Editing a minibinder against a peptidase C39-like protein

The target was a peptidase C39-like domain-containing protein: MSFNYSTALWPHSDDAFFRDLDISPKLQYGPHCVAACLSMLTGEPQRSYIDVVNTQDPLAWSDELKKHGKKLAYCPADVRRLEFYMPELVDYDDLFLLCYYTPTDPHRILEDPDEHGWVCGSHVVILHRDRIYDPAKGEAVKADIHRCTTKHTKRVFRIVPANHERGI

The starting design was a minibinder of 73 residues: GLSFEEKSQKMAKAENEEEAMQVGYMLYLMYKDEFVEDFKDEASDETIEKMLKMMKQDLKQNMLFLYKEVKGL

Co-folded model of the target and the binder:
């Protein structure tokens, strides 16, 4: 049985699902970038996700989004720097989660999560249209000037309606 | 590297979770040298090795996510 990737970030989709979504920037508590991004996407308080959602398991993030009519669709972007993909992502004029590597402290790379779920070496931001909502700063800035552009991609998800079906 | 369409065609042959993760490992092998070159002057060999280990596991996890998403799991 074959996979069908036609319903996600494949280069020929012209549909935007969330162009008009209104996102309020939020500043993360401590190291909890995933919780802050979920909060910006769902409208629920960030504390609802802190120490509840497994930050090492994007399926858990998608399950929370499904409660709010959304889900994650994996975009098979490689480990190259995000600047390689950014023009195409911005051109879709839609909504994405961007996860990238931030190797700023060698002591913390590949450490097990601490007692609060903190794991060094990566960060997540929201790309909506041409702006990045970065929970580390609590701001929205133009995507082409955000620091993630020079960082290596960990994973990219397009956010799609929860009822979106692959193969249509 | 491979286009999205070429990656899709390789994933289309995966019949179980292990085969999907093997696609992730193939992607790791394709890009590990470029990753090392980008960090060669910025990080120690030990740090780069730790990052490669993390990247390898992340690529496997990414392909597993995609497999489950496509299969409705």
């Amino acid at each position: 049985m074959s996979f069908n990737y036609s319903t996600a970030l494949w280069p020929h989709s012209d549909d935007a699902f969330f162009r008009d979504l209104d996102i309020s920037p939020k500043l993360q508590y401590g190291p909890h970038c995933v919780a802050a991004c979920l909060s910006m996407l769902t409208g629920e308080p960030q504390r609802s996700y802190i120490d509840v959602v497994n930050t090492q398991d994007p399926l858990a993030w998608s399950d929370e989004l499904k409660k709010h009519g959304k889900k994650l669709a994996y975009c098979p972007a490689d480990v190259r720097r995000l600047e390689f993909y950014m023009p195409e992502l911005v051109d879709y004029d839609d909504l994405f989660l961007l996860c990238y590597y931030t190797p700023t402290d060698p002591h913390r790379i590949l450490e097990d999560p601490d007692e609060h779920g903190w794991v060094c070496g990566s960060h997540v931001v929201i790309l909506h249209r041409d702006r990045i909502y970065d929970p580390a700063k609590g701001e929205a800035v133009k995507a082409d000037i955000h620091r993630c552009t020079t960082k290596h991609t960990k994973r990219v998800f397009r956010i799609v309606p929860a009822n979106h079906e692959r193969g249509i | 590297g491979l286009s999205f369409e070429e990656k899709s065609q390789k994933m289309a042959k995966a019949e179980n979770e292990e085969e999907a993760m093997q696609v992730g490992y193939m992607l790791y092998l394709m890009y590990k040298d470029e990753f090392v070159e980008d960090f060669k002057d910025e990080a120690s060999d030990e740090t780069i090795e730790k990052m490669l280990k993390m990247m390898k596991q992340d690529l496997k996890q990414n392909m597993l996510f995609l497999y489950k998403e496509v299969k409705g799991l």

The site combined the target's strand residues Y74, Y101, K154, R155 and F157 with its N-terminal stretch and the loops around V79 and H152. The binder's third helix lay across the strands, while its first two helices mostly met loops. All structures and outcomes here were computed from models, not measured. Each candidate added edits to the baseline, the best binder so far.

The first candidate combined F4A and Y31Q. In helix 1, F4 rested against the target's W10, P76 and A77. In helix 2, Y31 hydrogen-bonded to target D78 and touched V79. The prediction for this pair was enhanced affinity, and it became the baseline. The binder shifted, with A4 meeting target S6 and Q31 bonding to the backbone of target V79. Smaller side chains may have allowed a better fit, though neither edit was tested alone.

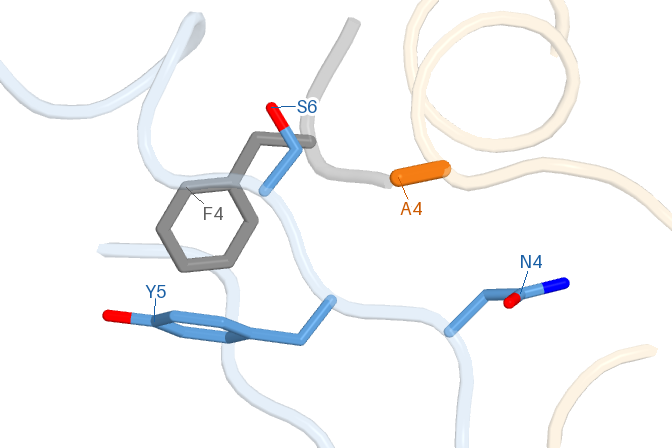
F4A near target N4, Y5 and S6, with the old binder overlaid on the new pose, the old side chain gray, the new one orange and target residues blue. Dashes in these pictures mark polar contacts in a single prediction; the description keeps to bonds found in a majority of the models.

Next came K7H and Q31R. K7 had contacted target N4 and formed a salt bridge with D78, while Q31 lay against target D78 and V79. These edits hurt predicted binding and were dropped. In a shifted pose, H7 touched target Y5, and R31 took over the salt bridge but came close to target R80. Repulsion between the arginines could have contributed.

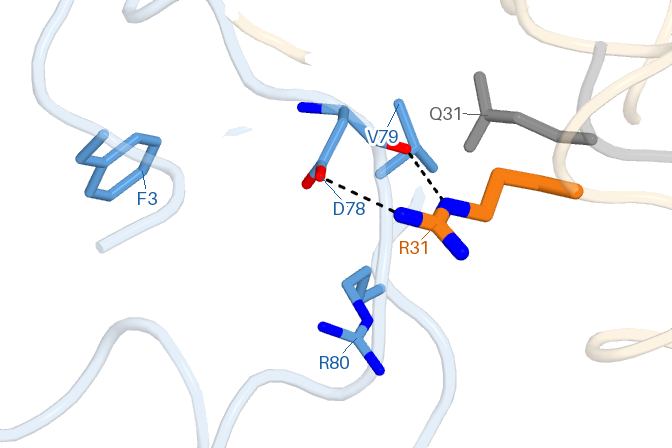
Q31R beside target D78, V79 and R80.

E34D and T47Q changed a helix 2 glutamate that grazed target M1 and S2 and a helix 3 threonine that touched target P106. Given these edits, the binder was expected to bind about as before, so the baseline stayed. Neither new residue kept a steady contact, suggesting that the old contacts had contributed little.

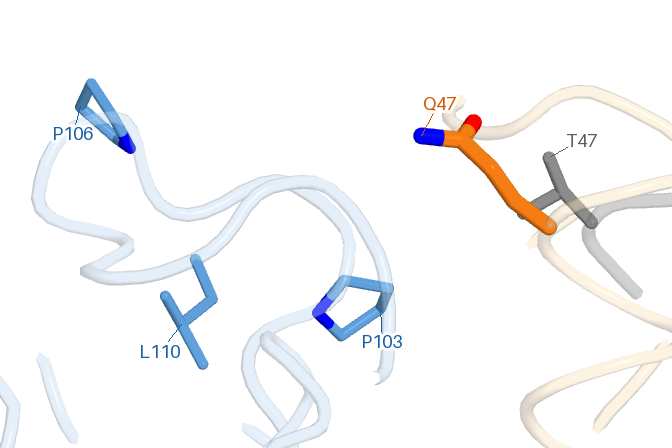
T47Q with target P103, P106 and L110.

N62F and L66Y both fell in helix 3. N62 had hydrogen-bonded to the target's Y74, R155 and K154 backbone, and L66 had leaned on the same tyrosine. With this pair, the complex was predicted to form far less readily, and the edits were discarded. F62 lay against target Y74, R155 and F157 without those bonds, and Y66 found no lasting partner. The pose moved, and binder Q61 lost its hydrogen bonds too. A ring with no polar group probably could not replace the asparagine, although L66Y may have shared the blame.

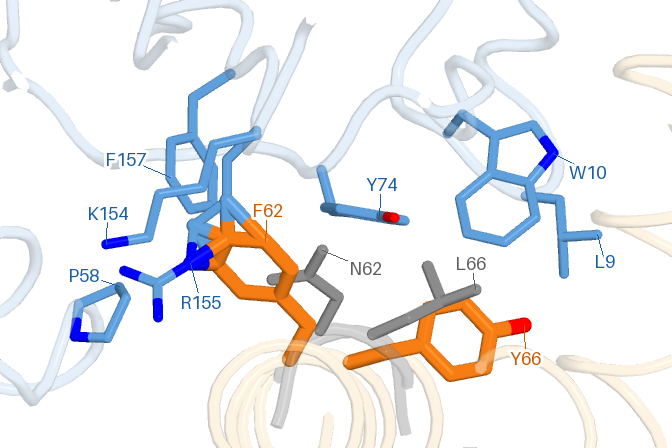
N62F and L66Y among target residues including Y74, K154, R155 and F157.

Another candidate paired S8L with E69Q. In helix 1, S8 touched target L9. In helix 3, E69 formed a salt bridge with target R166 and bonded to the Y74 backbone. The computed effect was roughly neutral, leaving the baseline in place. L8 reached target P11 and R166, while Q69 gave up the salt bridge but bonded to the backbones of target L72 and Y74. Binder Q61 again lost its hydrogen bonds. Gains and losses may have balanced.

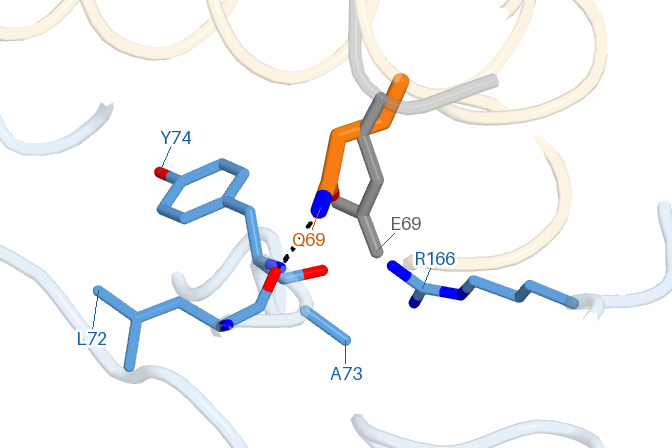
E69Q alongside target L72, A73, Y74 and R166.

T47Q then returned with M55L, also in helix 3. The baseline's T47 touched target P106, and its M55 touched target V79. Modelled binding hardly changed, and neither edit was kept. Q47 again made no stable contact, while L55 met target V79 and Y101, apparently an adequate swap of one hydrophobic side chain for another.

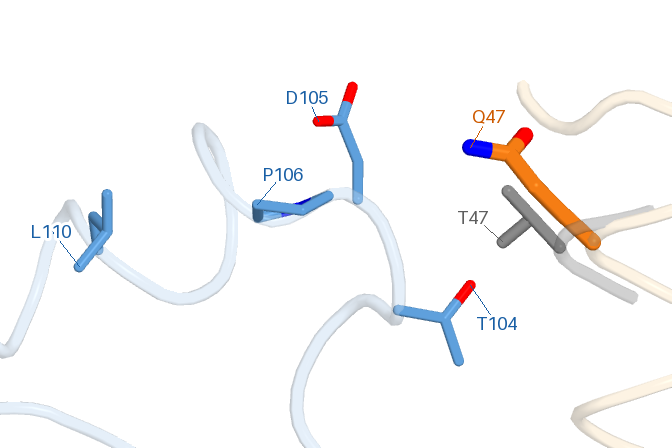
T47Q with target T104, D105, P106 and L110.

S3Y and D58E followed. S3, in a loop, only brushed target N4. D58, in helix 3, hydrogen-bonded to target Y101 and formed salt bridges with K154 and R155. A binder given both edits was predicted to bind far worse, so the baseline held. Y3 had no steady partner, and E58 kept both salt bridges but lost the hydrogen bond. Glutamate's extra carbon may have misplaced the acidic group, though an effect of S3Y could not be excluded.

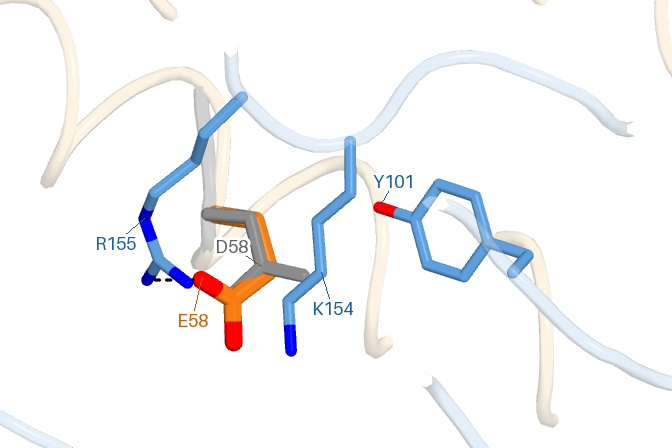
D58E with target Y101, K154 and R155.

Q31F and Q61L replaced two glutamines. Q31 had bonded to the backbone of target V79, and Q61, in helix 3, to target R155 and the Q56 backbone. After these edits the complex was expected to form less readily, and they were set aside. F31 still touched target D78 and V79 without the bond, L61 only skimmed target R155, and binder K7 lost its salt bridge. Since Q61's bonds had vanished in an earlier neutral candidate, the bulky ring at 31 was a plausible contributor.

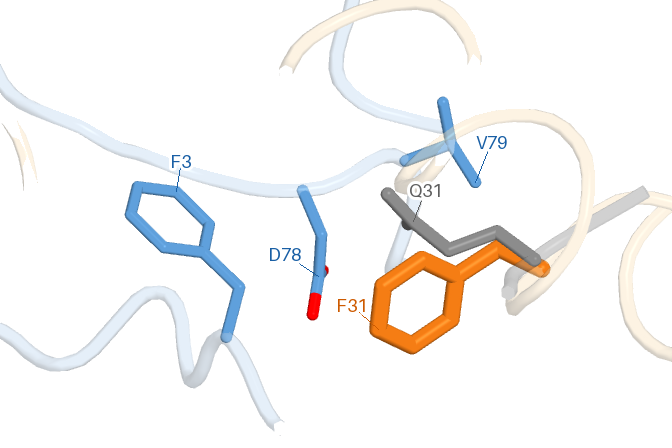
Q31F next to target F3, D78 and V79.

The next candidate carried S8I and F39I. S8 sat against target L9, and F39, in helix 2, against target H152. The computed verdict was higher affinity, and both edits joined the baseline. I8 contacted target Y5, L9 and P76, while I39 stayed on target H152. Binder D38 also gained a backbone hydrogen bond with target R81. Isoleucine plausibly suited the nonpolar patch around position 8 better than serine, but the two edits' contributions could not be separated.

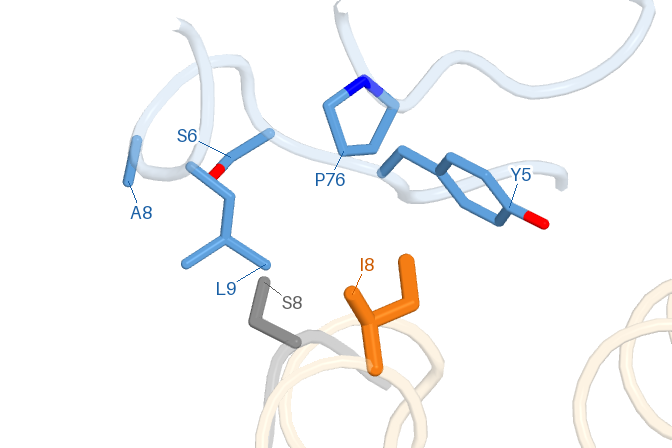
S8I among target Y5, S6, A8, L9 and P76.

F35I and E42D altered a helix 2 ring that touched target V79 and H152 and a loop glutamate that paired with target R81. They made little difference to predicted binding and were not adopted. I35 kept only the valine contact and D42 lost the salt bridge, while binder M51 picked up target H152. That new contact may have offset some of the losses.

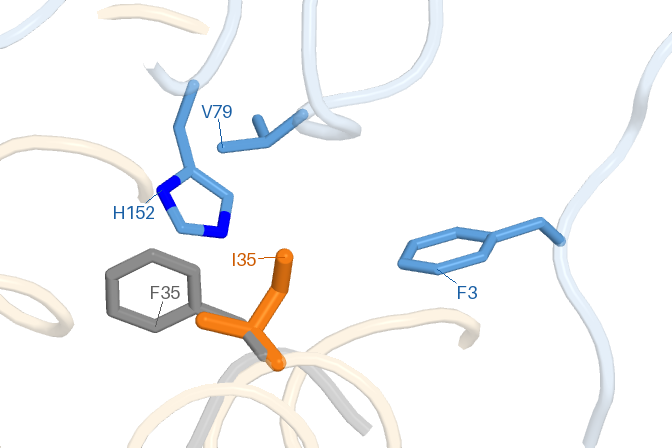
F35I near target F3, V79 and H152.

D58L and N62Y revisited the middle of helix 3, where D58 and N62 together made polar contacts with target Y74, Y101, K154 and R155. With these edits the binder was expected to bind much more weakly, and the baseline stood. In a shifted pose, L58 touched target K154 and Y62 touched target Y74 and R155, but the hydrogen bonds and salt bridges at both positions were gone. Packing alone seemed a poor substitute beside these positively charged residues.

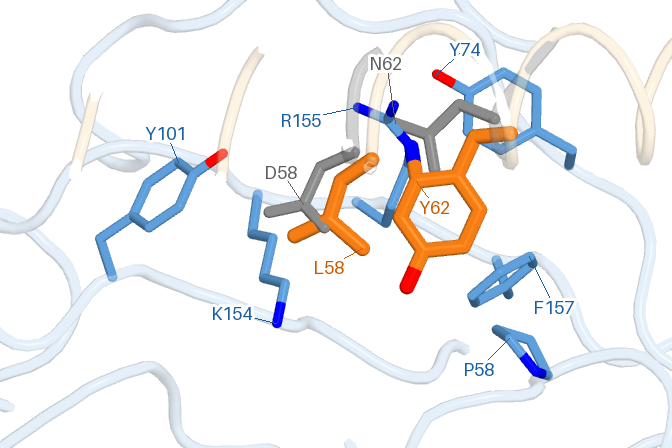
D58L and N62Y with target residues including Y74, Y101, K154 and R155.

Q9K and A20V came next. Q9, in helix 1, touched target L9, whereas A20, in helix 2, had no regular contact with the target. The edited complex was predicted to form about as readily, so nothing was carried forward. Neither K9 nor V20 engaged the target consistently, which suggested that little depended on these positions.

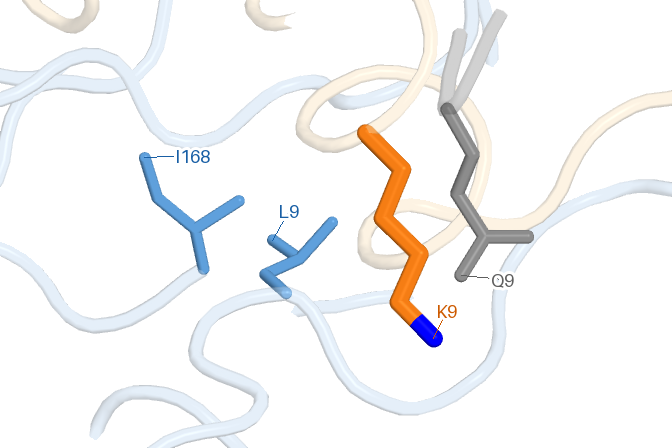
Q9K with target L9 and I168.

L27M and M55G changed a helix 2 leucine resting on target Y5 and the methionine resting on target V79. Predicted affinity was essentially unchanged, and the baseline remained. M27 only grazed target A77 and D78, and G55 scarcely reached target Y101. The contacts did not explain why removing a whole side chain cost so little.

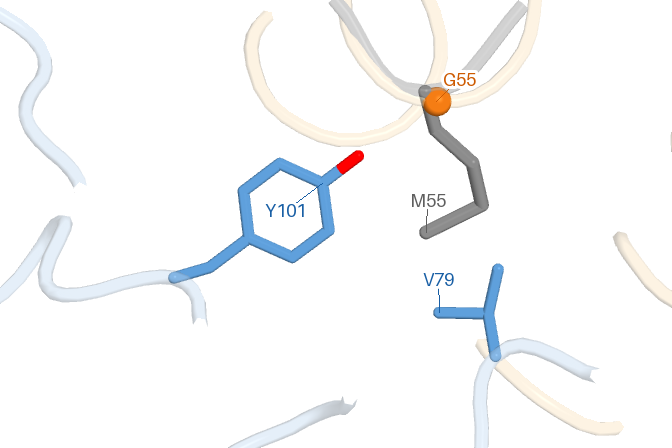
M55G near target V79 and Y101.

Q31Y restored the starting tyrosine, this time alongside M55F. In this baseline, Q31 touched target F3, D78 and V79 and bonded to that valine's backbone, while M55 touched the same valine. The pair weakened modelled binding and was rejected. The pose shifted, Y31 retained only packing against target V79, and F55 met target Y101 and H152. Two added rings may have crowded the area.

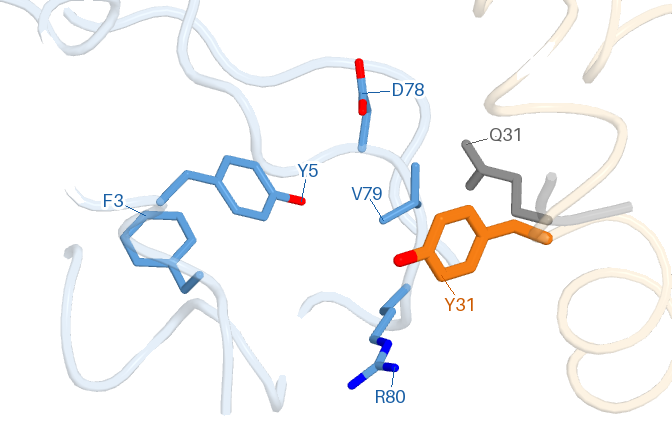
Q31Y among target F3, Y5, D78, V79 and R80.

Q31V replaced that same glutamine, together with M63F at a helix 3 methionine that touched target Y74. Given this pair, the binder was predicted to bind much as before, and the baseline was retained. V31 lay against target D78 and V79 without a hydrogen bond, and F63 lightly brushed target Y74 and P76. Modest size may therefore have mattered more at position 31 than the bond did.

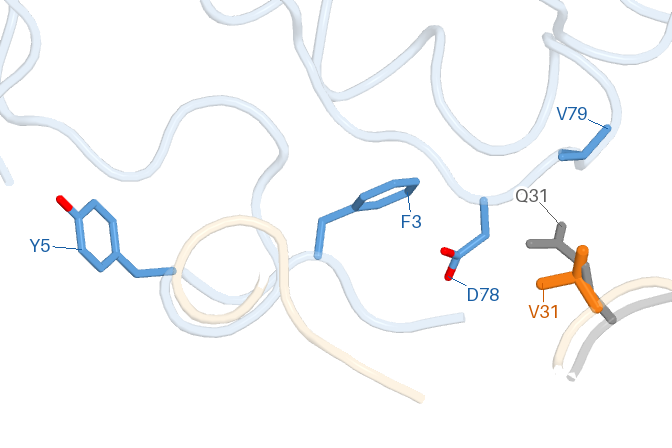
Q31V beside target F3, Y5, D78 and V79.

F65M and K68H sat toward the end of helix 3. F65 had nestled among target P58, L59, L72, Y74 and F157, and K68 had touched target L59. The complex was expected to form about as readily with these edits, which were not kept. M65 held on to target P58, Y74 and F157 in a shifted pose, while H68 made no steady contact. Methionine probably covered enough of this hydrophobic patch.

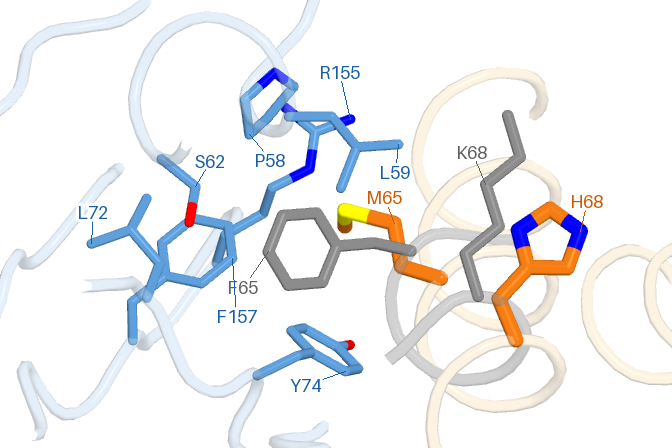
F65M and K68H with target residues including P58, L59, L72, Y74 and F157.

The best design overall carried F4A, S8I, Y31Q and F39I: GLSAEEKIQKMAKAENEEEAMQVGYMLYLMQKDEFVEDIKDEASDETIEKMLKMMKQDLKQNMLFLYKEVKGL

It was predicted to bind far better than the start, and its interface was modelled with confidence.

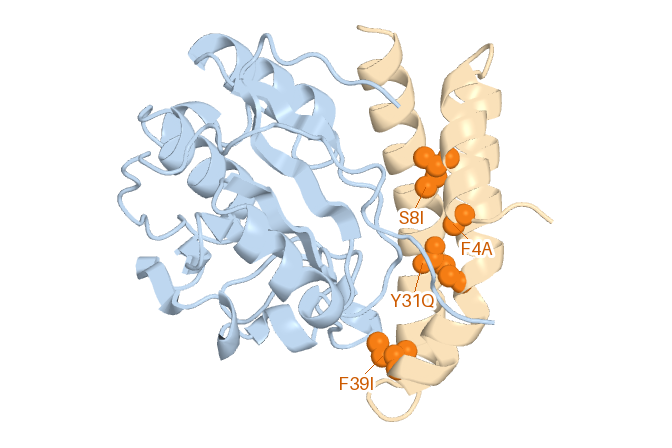
The whole final complex, with the target pale blue, the binder pale orange and the side chains changed by F4A, S8I, Y31Q and F39I as orange spheres.

For this target, the predictions favored short polar side chains at the center of binder helix 3: aspartate at 58 and asparagine at 62, facing target Y74, Y101, K154 and R155. Every candidate that changed either fared far worse, even when the charge was preserved, although each carried two edits. Beside that center, either phenylalanine or methionine at binder position 65 suited the target's hydrophobic patch.

Along the target's loops, the predictions favored alanine at binder position 4 together with glutamine at 31, and isoleucines at 8 and 39. Valine was also tolerated at 31, as were the edits tried at 34, 35, 42, 47, 63 and 69. They argued against aromatic rings or arginine at 31, rings at 62, and a longer or nonpolar side chain at 58.